# Fitting a minibinder to a cysteine hydrolase

How can a small helical protein grip a surface that mixes charged side chains, aromatic rings and exposed loop backbone? Covering nonpolar atoms is generally favorable, but each polar group taken out of water needs a new partner. Here that surface belongs to a cysteine hydrolase from unclassified Candidatus Margulisiibacteriota, and the binder has 76 residues.

Target: MDLKKKNTALLIIDVQIGLFRKKTPIYSELELLKNITTLITRSRTANIPIIFVQHSNKSRLIEDSDDWQIHPQLACQSSDVFIRKQHGSAFEETSLQNELDQKQISTLVITGIVTHGCVRATCYDAIKLGYEVVLAQDAHSGFNQDDGVYIEEWNAKFAAENIVLMPTESIYNLL

Starting binder: MTLEEFIAKIKSSDVYERDDFLTEGDDVDSVRSVVEAMTLSELLAAFPGDESKQHSVRVFAEALAKENPEYAKKLR

Here is the predicted structure of the unmutated complex.
Amino acid sequence: MDLKKKNTALLIIDVQIGLFRKKTPIYSELELLKNITTLITRSRTANIPIIFVQHSNKSRLIEDSDDWQIHPQLACQSSDVFIRKQHGSAFEETSLQNELDQKQISTLVITGIVTHGCVRATCYDAIKLGYEVVLAQDAHSGFNQDDGVYIEEWNAKFAAENIVLMPTESIYNLL
Amino acid sequence: MTLEEFIAKIKSSDVYERDDFLTEGDDVDSVRSVVEAMTLSELLAAFPGDESKQHSVRVFAEALAKENPEYAKKLR
């Protein structure tokens, strides 16, 4: 896949302060944040739109609360696109598809948390809606402390669903 | 808590990891008792077609099995 020849957007799912404050830490959270930040920085120099998705619920992620805010390390800018959601998929009952269509985006680079939840639901909806999906295989995670078995198993499942898996370094070189 | 209340809790909540089932303010023993009364097949069948919820409840059941040998026998 040649991302330079595609209308691409970077999608960052639910990287919000409250999920980093849970009793169980996010698996490899420092590496996760480093990889996401690497893709953000590269996207800015390549003029690739960056879309931050913020999940809300009635528990830890109350809309506009401190926990709901995007992790500060991501250094978001007011010119970035911000999507608020209350369901697993970033497409469900949101303006995401309209934002992508207005920019003529055909390819999504997806990152975020958690792998089997919102990342999964968003990847599957993106495929169903006709987008090309590149999942950064080392820029999504969850709470399973199992030496990465959870992530490896889900990456294998995603690959079977026409989702392109790439390490962050490969995506960086292709943007 | 009843099975129906447990199912409703899981369906309406963002349950990503085992501690989401055992939050402060919940009756921890009641939640544990509901899950431990079920086979894995029954637990997964309570969330038909929901791969994400099925994954979450499996991880929780396996975590409980590490803490309870009688339950671990039931999962085998």
């Amino acid at each position: 896949m040649d991302l330079k020849k595609k209308n691409t957007a970077l999608l960052i799912i639910d990287v919000q302060i409250g999920l980093f404050r849970k009793k169980t830490p996010i698996y490899s959270e420092l590496e996760l944040l480093k990889n996401i930040t690497t893709l953000i920085t590269r996207s800015r120099t390549a003029n690739i739109p960056i879309i931050f998705v913020q999940h809300s619920n009635k528990s830890r992620l109350i809309e506009d609360s401190d926990d709901w805010q995007i992790h500060p390390q991501l250094a978001c800018q007011s010119s970035d696109v911000f999507i608020r959601k209350q369901h697993g998929s970033a497409f469900e009952e949101t303006s995401l598809q309209n934002e992508l269509d207005q920019k003529q985006i055909s390819t999504l680079v997806i990152t975020g948390i958690v792998t089997h939840g919102c990342v999964r639901a968003t990847c599957y909806d993106a495929i169903k809606l006709g987008y090309e999906v590149v999942l950064a295989q080392d820029a999504h995670s969850g709470f399973n402390q199992d030496d990465g078995v959870y992530i490896e198993e889900w990456n294998a499942k995603f690959a079977a669903e026409n989702i392109v898996l790439m390490p962050t370094e490969s995506i960086y070189n292709l943007l | 808590m009843t099975l129906e209340e447990f199912i409703a809790k899981i369906k309406s909540s963002d349950v990503y990891e085992r501690d989401d089932f055992l939050t402060e303010g919940d009756d921890v023993d009641s939640v544990r008792s509901v899950v431990e009364a079920m086979t894995l097949s029954e637990l997964l069948a309570a969330f038909p077609g929901d791969e994400s919820k099925q994954h979450s409840v499996r991880v929780f059941a396996e975590a409980l099995a590490k803490e309870n040998p009688e339950y671990a026998k039931k999962l085998r």

Every verdict on binding comes from a prediction, and the structures too are computed rather than measured. Each mutant is made from the running best and compared with it. Target residues are always marked as such, and all others are the binder's.

## Helix 2 and its surroundings

Problem 1. Y16L and E17A replace an aromatic ring and an acid in helix 2 with aliphatic groups. The starting binder has no reliable placement on the target, so its contacts are unknown. Does the pair improve recognition?

Solution. No, predicted recognition worsens. The mutant cannot be placed reliably either, so contacts offer no explanation.

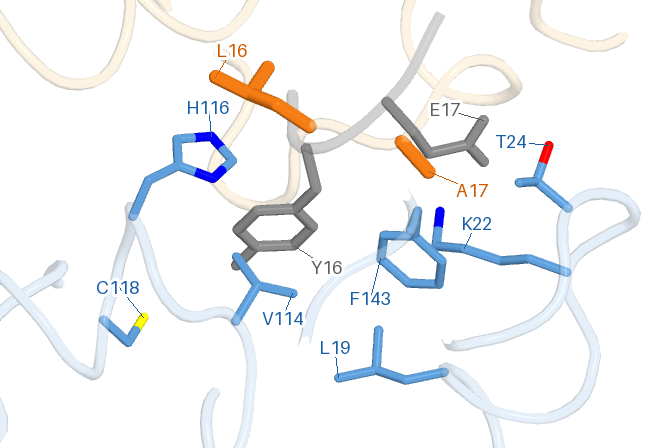
Y16L and E17A near target L19, K22, V114 and F143, with old side chains gray, new ones orange and target residues blue. Each close-up shows one of several predicted models, with close polar atoms joined by dashes; the text goes by what most predictions agree on, which may be fewer bonds.

Problem 2. D14N neutralizes the loop residue before helix 2, and E17D shortens an acid. Neither original residue has known contacts. Is binding left intact?

Solution. No, the pair impairs predicted binding. The pose remains too uncertain to show why.

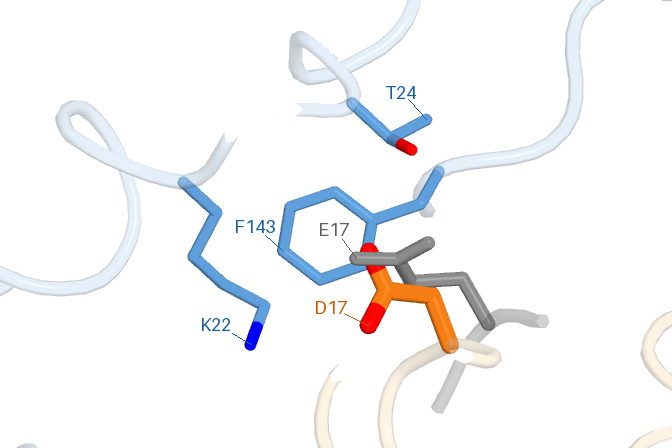
E17D with target K22, T24 and F143.

Problem 3. E17R reverses a charge in helix 2, and E51D shortens an acid in helix 5, again with no known contacts. Should this mutant be prioritized?

Solution. No, predicted binding falls, and there is still no dependable pose to interpret. The starting binder remains the running best.

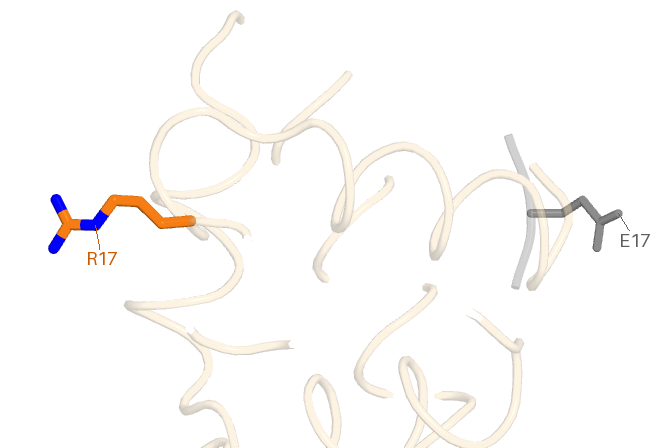
E17R, with the old binder laid onto the new pose and no target residue close enough to draw.

## Helix 3 and its flanking loops

Problem 4. A37S adds a hydroxyl in helix 3, and M38L puts a branched side chain in the following loop. Their earlier contacts are unknown. Should the pair be avoided?

Solution. No, it greatly boosts predicted binding and becomes the running best. The binder now has a defined pose, although neither new residue keeps contact with the target. An effect on the binder's own fold is plausible, but the two contributions cannot be separated.

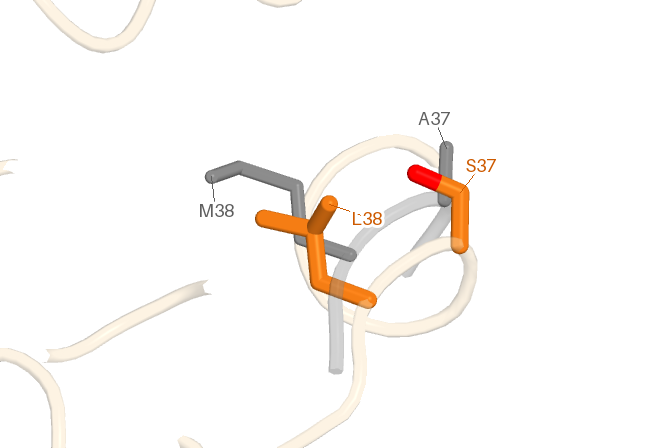
A37S and M38L, with no target residue close enough to draw.

Problem 5. D26P, in a loop, and E36M, in helix 3, remove two acids that have no lasting target contact. Do they improve recognition?

Solution. Yes, predicted recognition improves greatly, and both are carried forward. Neither new residue engages the target, but contacts shift elsewhere. The Y16 backbone hydrogen-bonds to target K22, E17 moves from target N57 to target S59, and R58 settles against target Y150, while D19 and E24 lose salt bridges to target K22. A stiffer loop or altered helix packing may reposition the binding face.

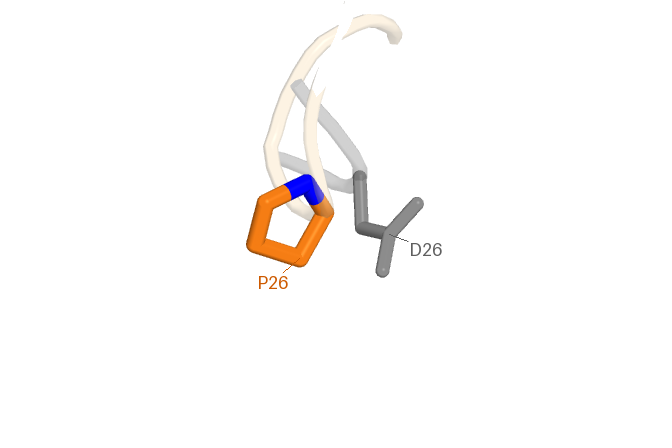
D26P, with no target residue within drawing range.

## The binding face and the helices around it

Problem 6. H55Q and K66P alter helix 5. H55 lies against target H116, Y150 and W154, hydrogen-bonding to the last, and K66 forms a salt bridge with target D146. Is binding left intact?

Solution. Yes, predicted binding is essentially untouched, and the running best stands. Q55 preserves the histidine's packing and hydrogen bond, which may explain the tolerance. P66 loses the salt bridge, while D19 regains one with target K22.

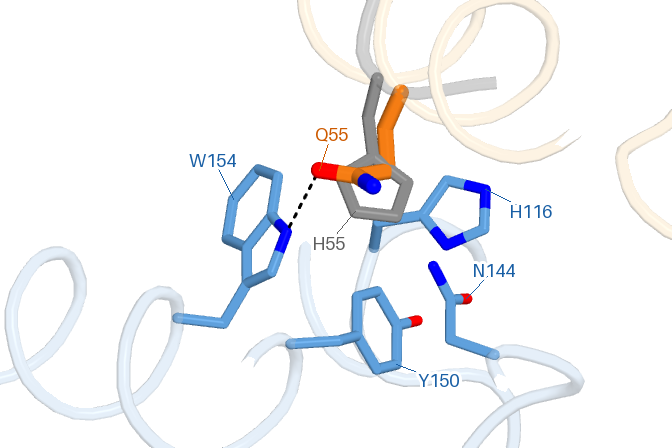
H55Q among target H116, N144, Y150 and W154.

Problem 7. R18I and T23I put isoleucines in helix 2, where R18 only grazes target H116 and T23 brushes target K23 and T24. Does this mutant deserve priority?

Solution. Yes, predicted binding rises, making it the running best. I18 has no persistent target contact, and I23 stays marginal. D19 gains packing and a salt bridge with target K22, and E17 returns to target N57, while Y16 loses contacts with target K22 and V114. Removing an arginine near a lysine-rich loop may help, though neither mutation is tested alone.

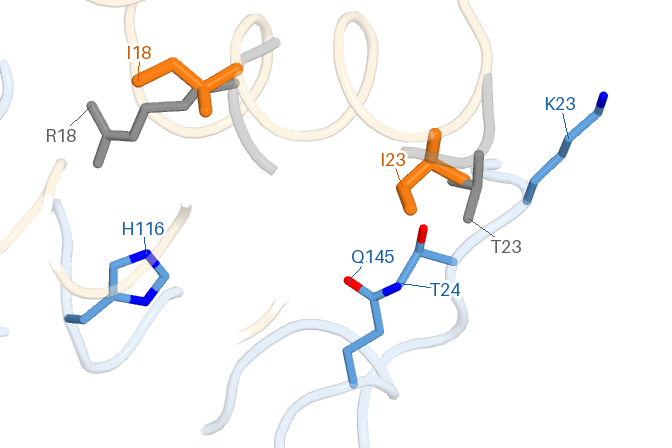
R18I and T23I near target K23, T24, H116 and Q145.

Problem 8. D29A removes a helix 3 acid with no stable target partner, and V59A trims a helix 5 residue resting on target Y150. Should they be avoided?

Solution. Not necessarily; the pair is predicted to be neutral and is not kept. A59 still reaches target Y150, and I23 now rests against target K23. A methyl group seems sufficient at position 59.

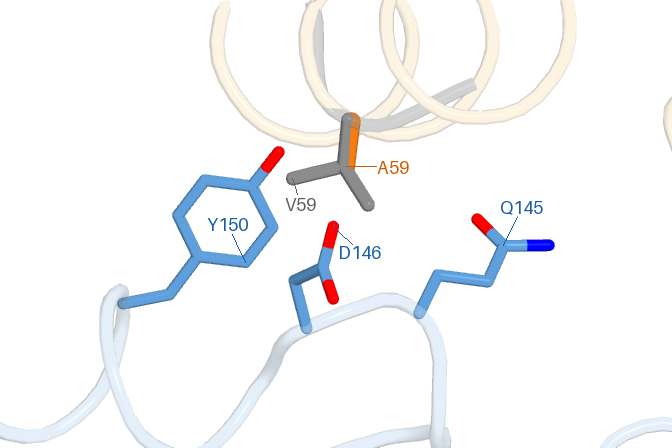
V59A beside target Q145, D146 and Y150.

Problem 9. H55F replaces the histidine nestled among target H116, Y150 and W154. K66E reverses the charge of a residue that now has no regular target contact. Does recognition improve?

Solution. No, predicted recognition is unaffected, and the running best stays. F55 covers the same rings without hydrogen-bonding to target W154. Together with Q55, this suggests that the position accepts varied chemistry and can do without that bond.

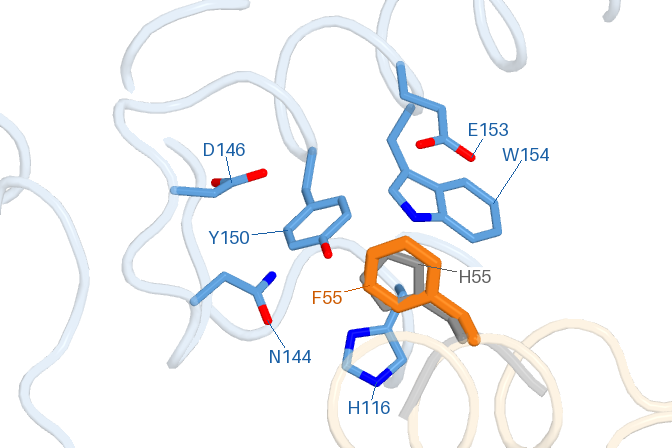
H55F with target H116, Y150, E153 and W154.

## Facing the target's loops and aromatic patch

Problem 10. D19N neutralizes a helix 2 acid that touches target K22 and F143 and pairs with the lysine's charge. K74L changes a helix 6 residue outside the interface. Is binding left intact?

Solution. Yes, predicted binding hardly moves, and the pair is not kept. N19 retains the packing and hydrogen-bonds to target K22 and T24, which may offset the lost salt bridge.

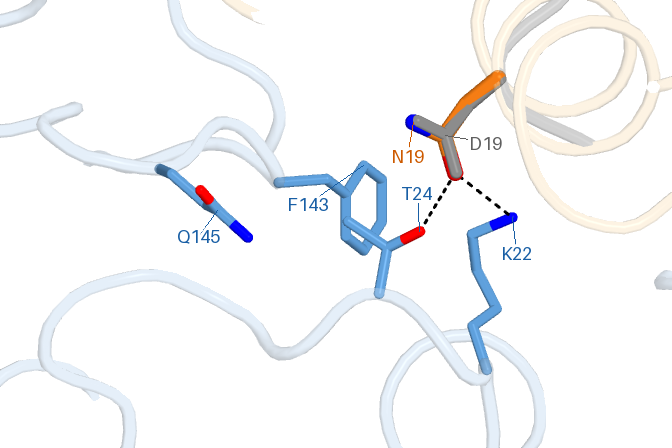
D19N near target K22, T24, F143 and Q145.

Problem 11. D19N again removes the charge facing target K22, now alongside E62L, which replaces a helix 5 acid hydrogen-bonded to target Y150. Should this mutant be prioritized?

Solution. There is no particular reason to; expected binding is unchanged, as is the running best. N19 hydrogen-bonds to target K22, while L62 only skims target Y150. The hydrogen bond from position 62 therefore looks dispensable.

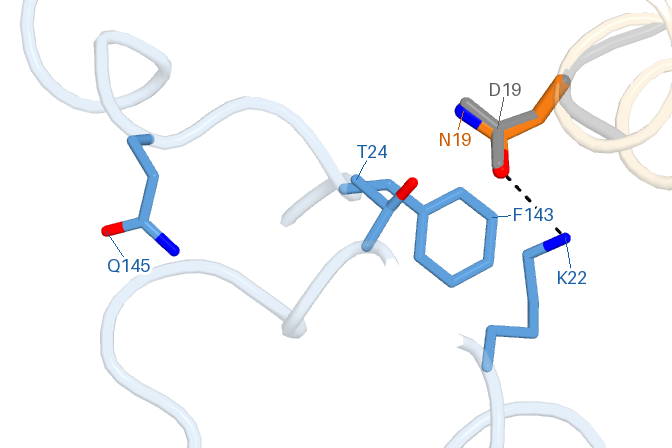
D19N with target K22, T24, F143 and Q145.

Problem 12. D14P accompanies D19N, the mutation opposite target K22. The binder's D14, just before helix 2, lies against target H55 and hydrogen-bonds to target H55 and N57. Should this pair be avoided?

Solution. Yes, predicted binding drops sharply, and the mutant is discarded. P14 loses those contacts, and Y16 loses its hydrogen bonds to target D14 and the backbone of target I113. N19 still bonds to target K22 and T24. Because D19N is tolerated in two other mutants, proline is the likely cause: its side chain cannot hydrogen-bond, and its rigidity may displace Y16.

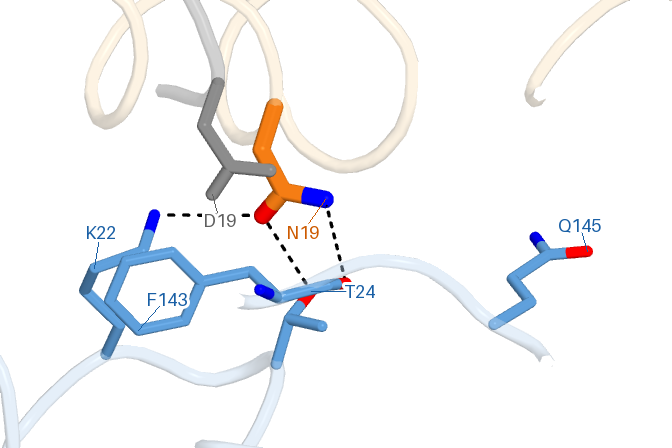
D19N beside target K22, T24, F143 and Q145.

Problem 13. D14Y and E62F put rings in place of two acids, the first bonded to target H55 and N57, the second to target Y150. Do they improve recognition?

Solution. No, modelled recognition worsens, and neither is kept. Y14 instead meets target H87 and G88, hydrogen-bonding to the histidine, while F62 scarcely reaches target Y150. Since position 62 tolerates leucine, the likelier explanation is that the new contacts of Y14 are a poor substitute for the old.

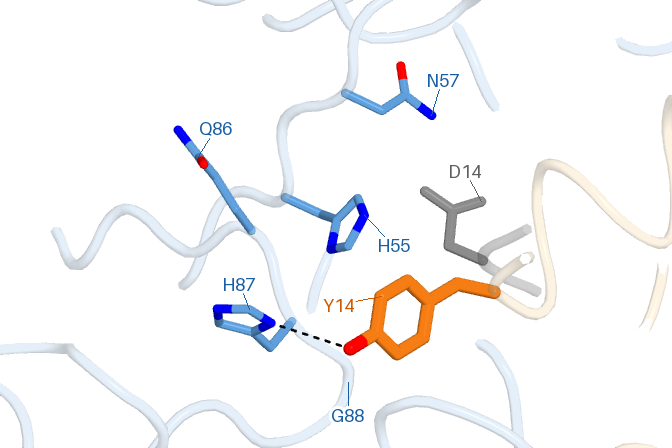
D14Y with target H55, N57, Q86, H87 and G88.

Problem 14. D19Q replaces the acid paired with target K22, and E62Y replaces the one bonded to target Y150. Is binding left intact?

Solution. Yes, predicted binding is about the same, and the running best holds. Q19 hydrogen-bonds to target K22 and T24 and still touches target F143, so a longer amide apparently serves too. Y62 makes only glancing contact with target Y150, and R58 loses its salt bridge to target E153 without evident net cost.

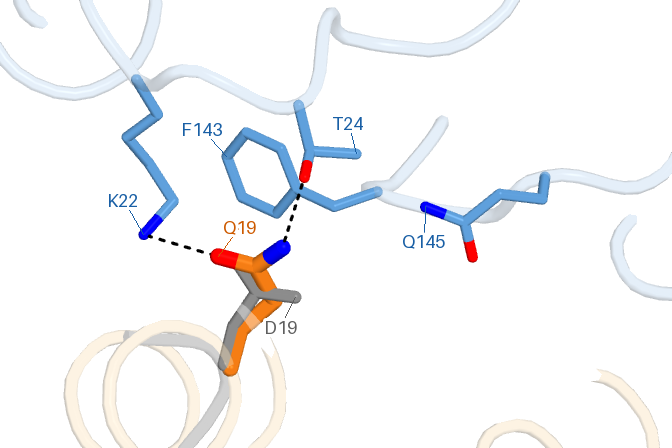
D19Q near target K22, T24, F143 and Q145.

## The pocket under helix 2 and its rim

Problem 15. V15Y and E24W enlarge both ends of helix 2. V15 fits against target V114, H116 and G117. E24 lies along target K22 and K23, bonds to the latter's backbone and forms a salt bridge with target R60. Should this mutant be prioritized?

Solution. No, predicted binding falls steeply, and it is set aside. Y15 shifts to target G117 and C118 and hydrogen-bonds to target R120. W24 touches target K23 and bonds to target T24 but lacks the salt bridge, and D19 loses its packing with target K22 and F143. Added bulk may push the helix out of position, though either mutation could be responsible.

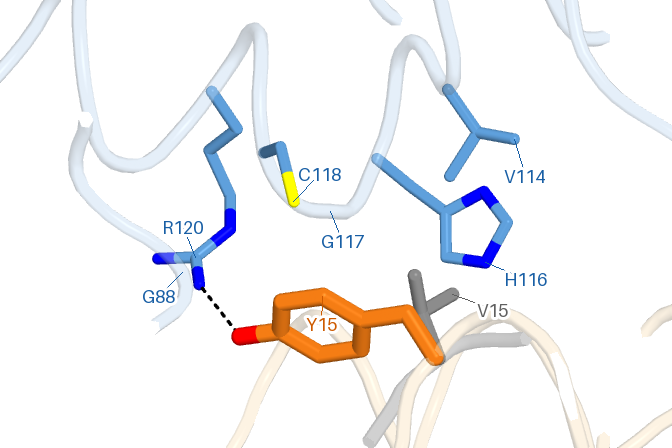
V15Y among target V114, H116, G117, C118 and R120.

Problem 16. Y16H and D20P both alter helix 2. Y16 fills a pocket lined by target D14, L19, H55, L61, C118 and F143, hydrogen-bonding to target D14 and the backbone of target I113. D20 forms salt bridges with target K22 and R60. Should the pair be avoided?

Solution. Yes, predicted binding drops, and the running best stays. H16 still bonds to target D14 but no longer reaches target L61, I113, C118 or F143. P20 touches target K22 without either salt bridge. An underfilled pocket, lost charge pairing and proline's strain on a helix could all contribute.

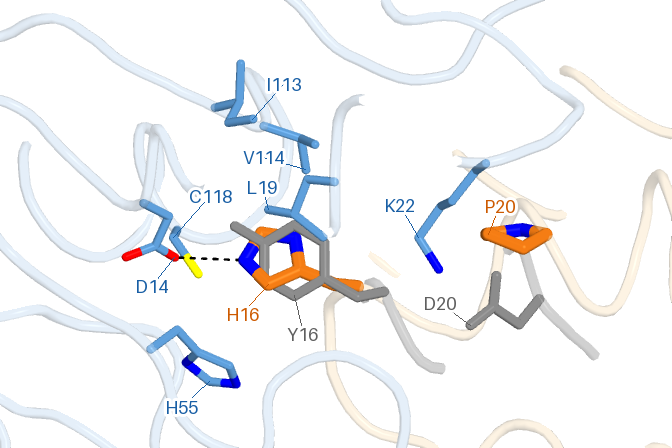
Y16H and D20P with target D14, L19, K22, H55, I113 and C118.

Problem 17. D14S shortens the loop residue bonded to target H55 and N57. F60M changes a helix 5 residue with no sustained target contact. Does recognition improve?

Solution. No, predicted recognition is far worse, and the pair is dropped. S14 holds neither partner, and D19 loses its salt bridge to target K22. As with proline and tyrosine, losing the aspartate's hydrogen bonds is a plausible cause, although F60M might also disturb the binder's fold.

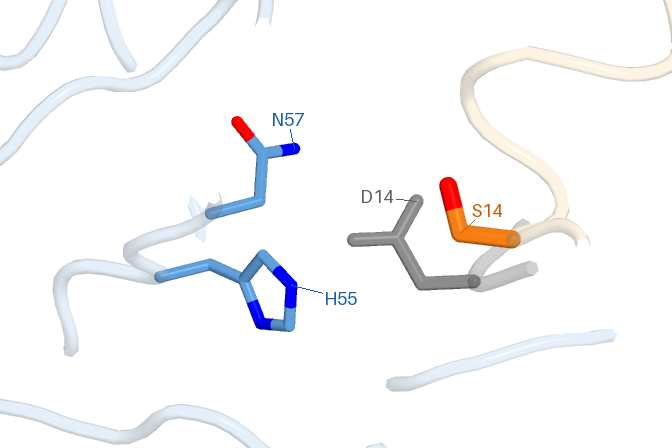
D14S beside target H55 and N57.

Problem 18. E17L replaces a helix 2 acid that touches target N57 and hydrogen-bonds to target S59. R58K replaces a helix 5 arginine that lies on target Y150 and pairs with target E153. Is binding left intact?

Solution. No, predicted binding is impaired, and neither is kept. L17 touches target S59 but cannot hydrogen-bond through its side chain. K58 retains the salt bridge yet leaves target Y150, and V15 loses its packing with target H116 and G117. Leucine may suit this polar rim poorly, or arginine's flat head may be needed against the ring.

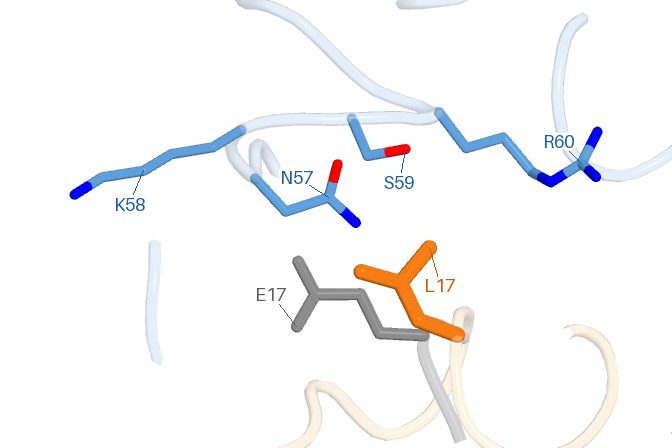
E17L near target N57, K58, S59 and R60.

## The whole interface

The best design overall is the mutant from Problem 7, carrying R18I, T23I, D26P, E36M, A37S and M38L. It is predicted to bind far better than the start, with a confidently modelled interface.

Its sequence: MTLEEFIAKIKSSDVYEIDDFLIEGPDVDSVRSVVMSLTLSELLAAFPGDESKQHSVRVFAEALAKENPEYAKKLR

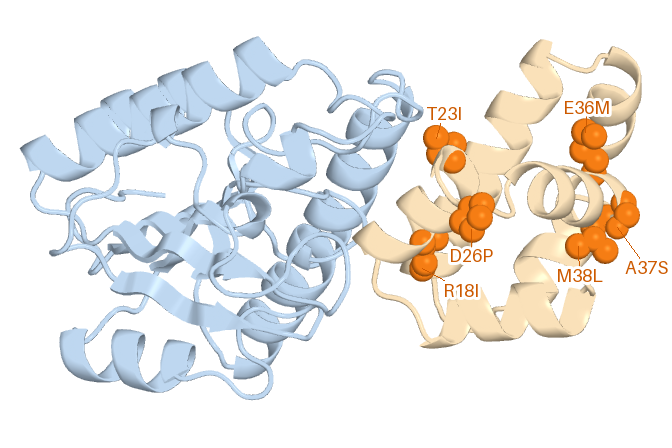
The final complex, with the target pale blue, the binder pale orange and side chains that differ from the start as orange spheres.

None of the retained mutations makes more than marginal contact with the target. They probably help position contact residues that were present all along, and the predictions favor keeping them.

At the main anchor, the predictions favor aspartate at binder position 14 for target H55 and N57, a compact valine at 15, and a tyrosine at 16 that fills the pocket and bonds to its polar groups. Around these, they favor glutamate at 17 for the polar rim and acids at 20 and 24 facing target K22 and R60. Position 19 accepts an acid or an amide.

Helix 5 supplies a second patch. E51 pairs with target R120, while S52 and S56 hydrogen-bond to target H116, though none of these is mutated in this pose. Arginine is the safer choice at 58. Position 55 accepts histidine, glutamine or phenylalanine, position 59 accepts valine or alanine, and position 62 need not be acidic.

The predictions argue against replacing D14, shrinking Y16, adding bulk at the ends of helix 2, or exchanging the acids at 17, 20 and 24 for nonpolar residues. Because every mutant carries two mutations, each of these single-position preferences remains an inference.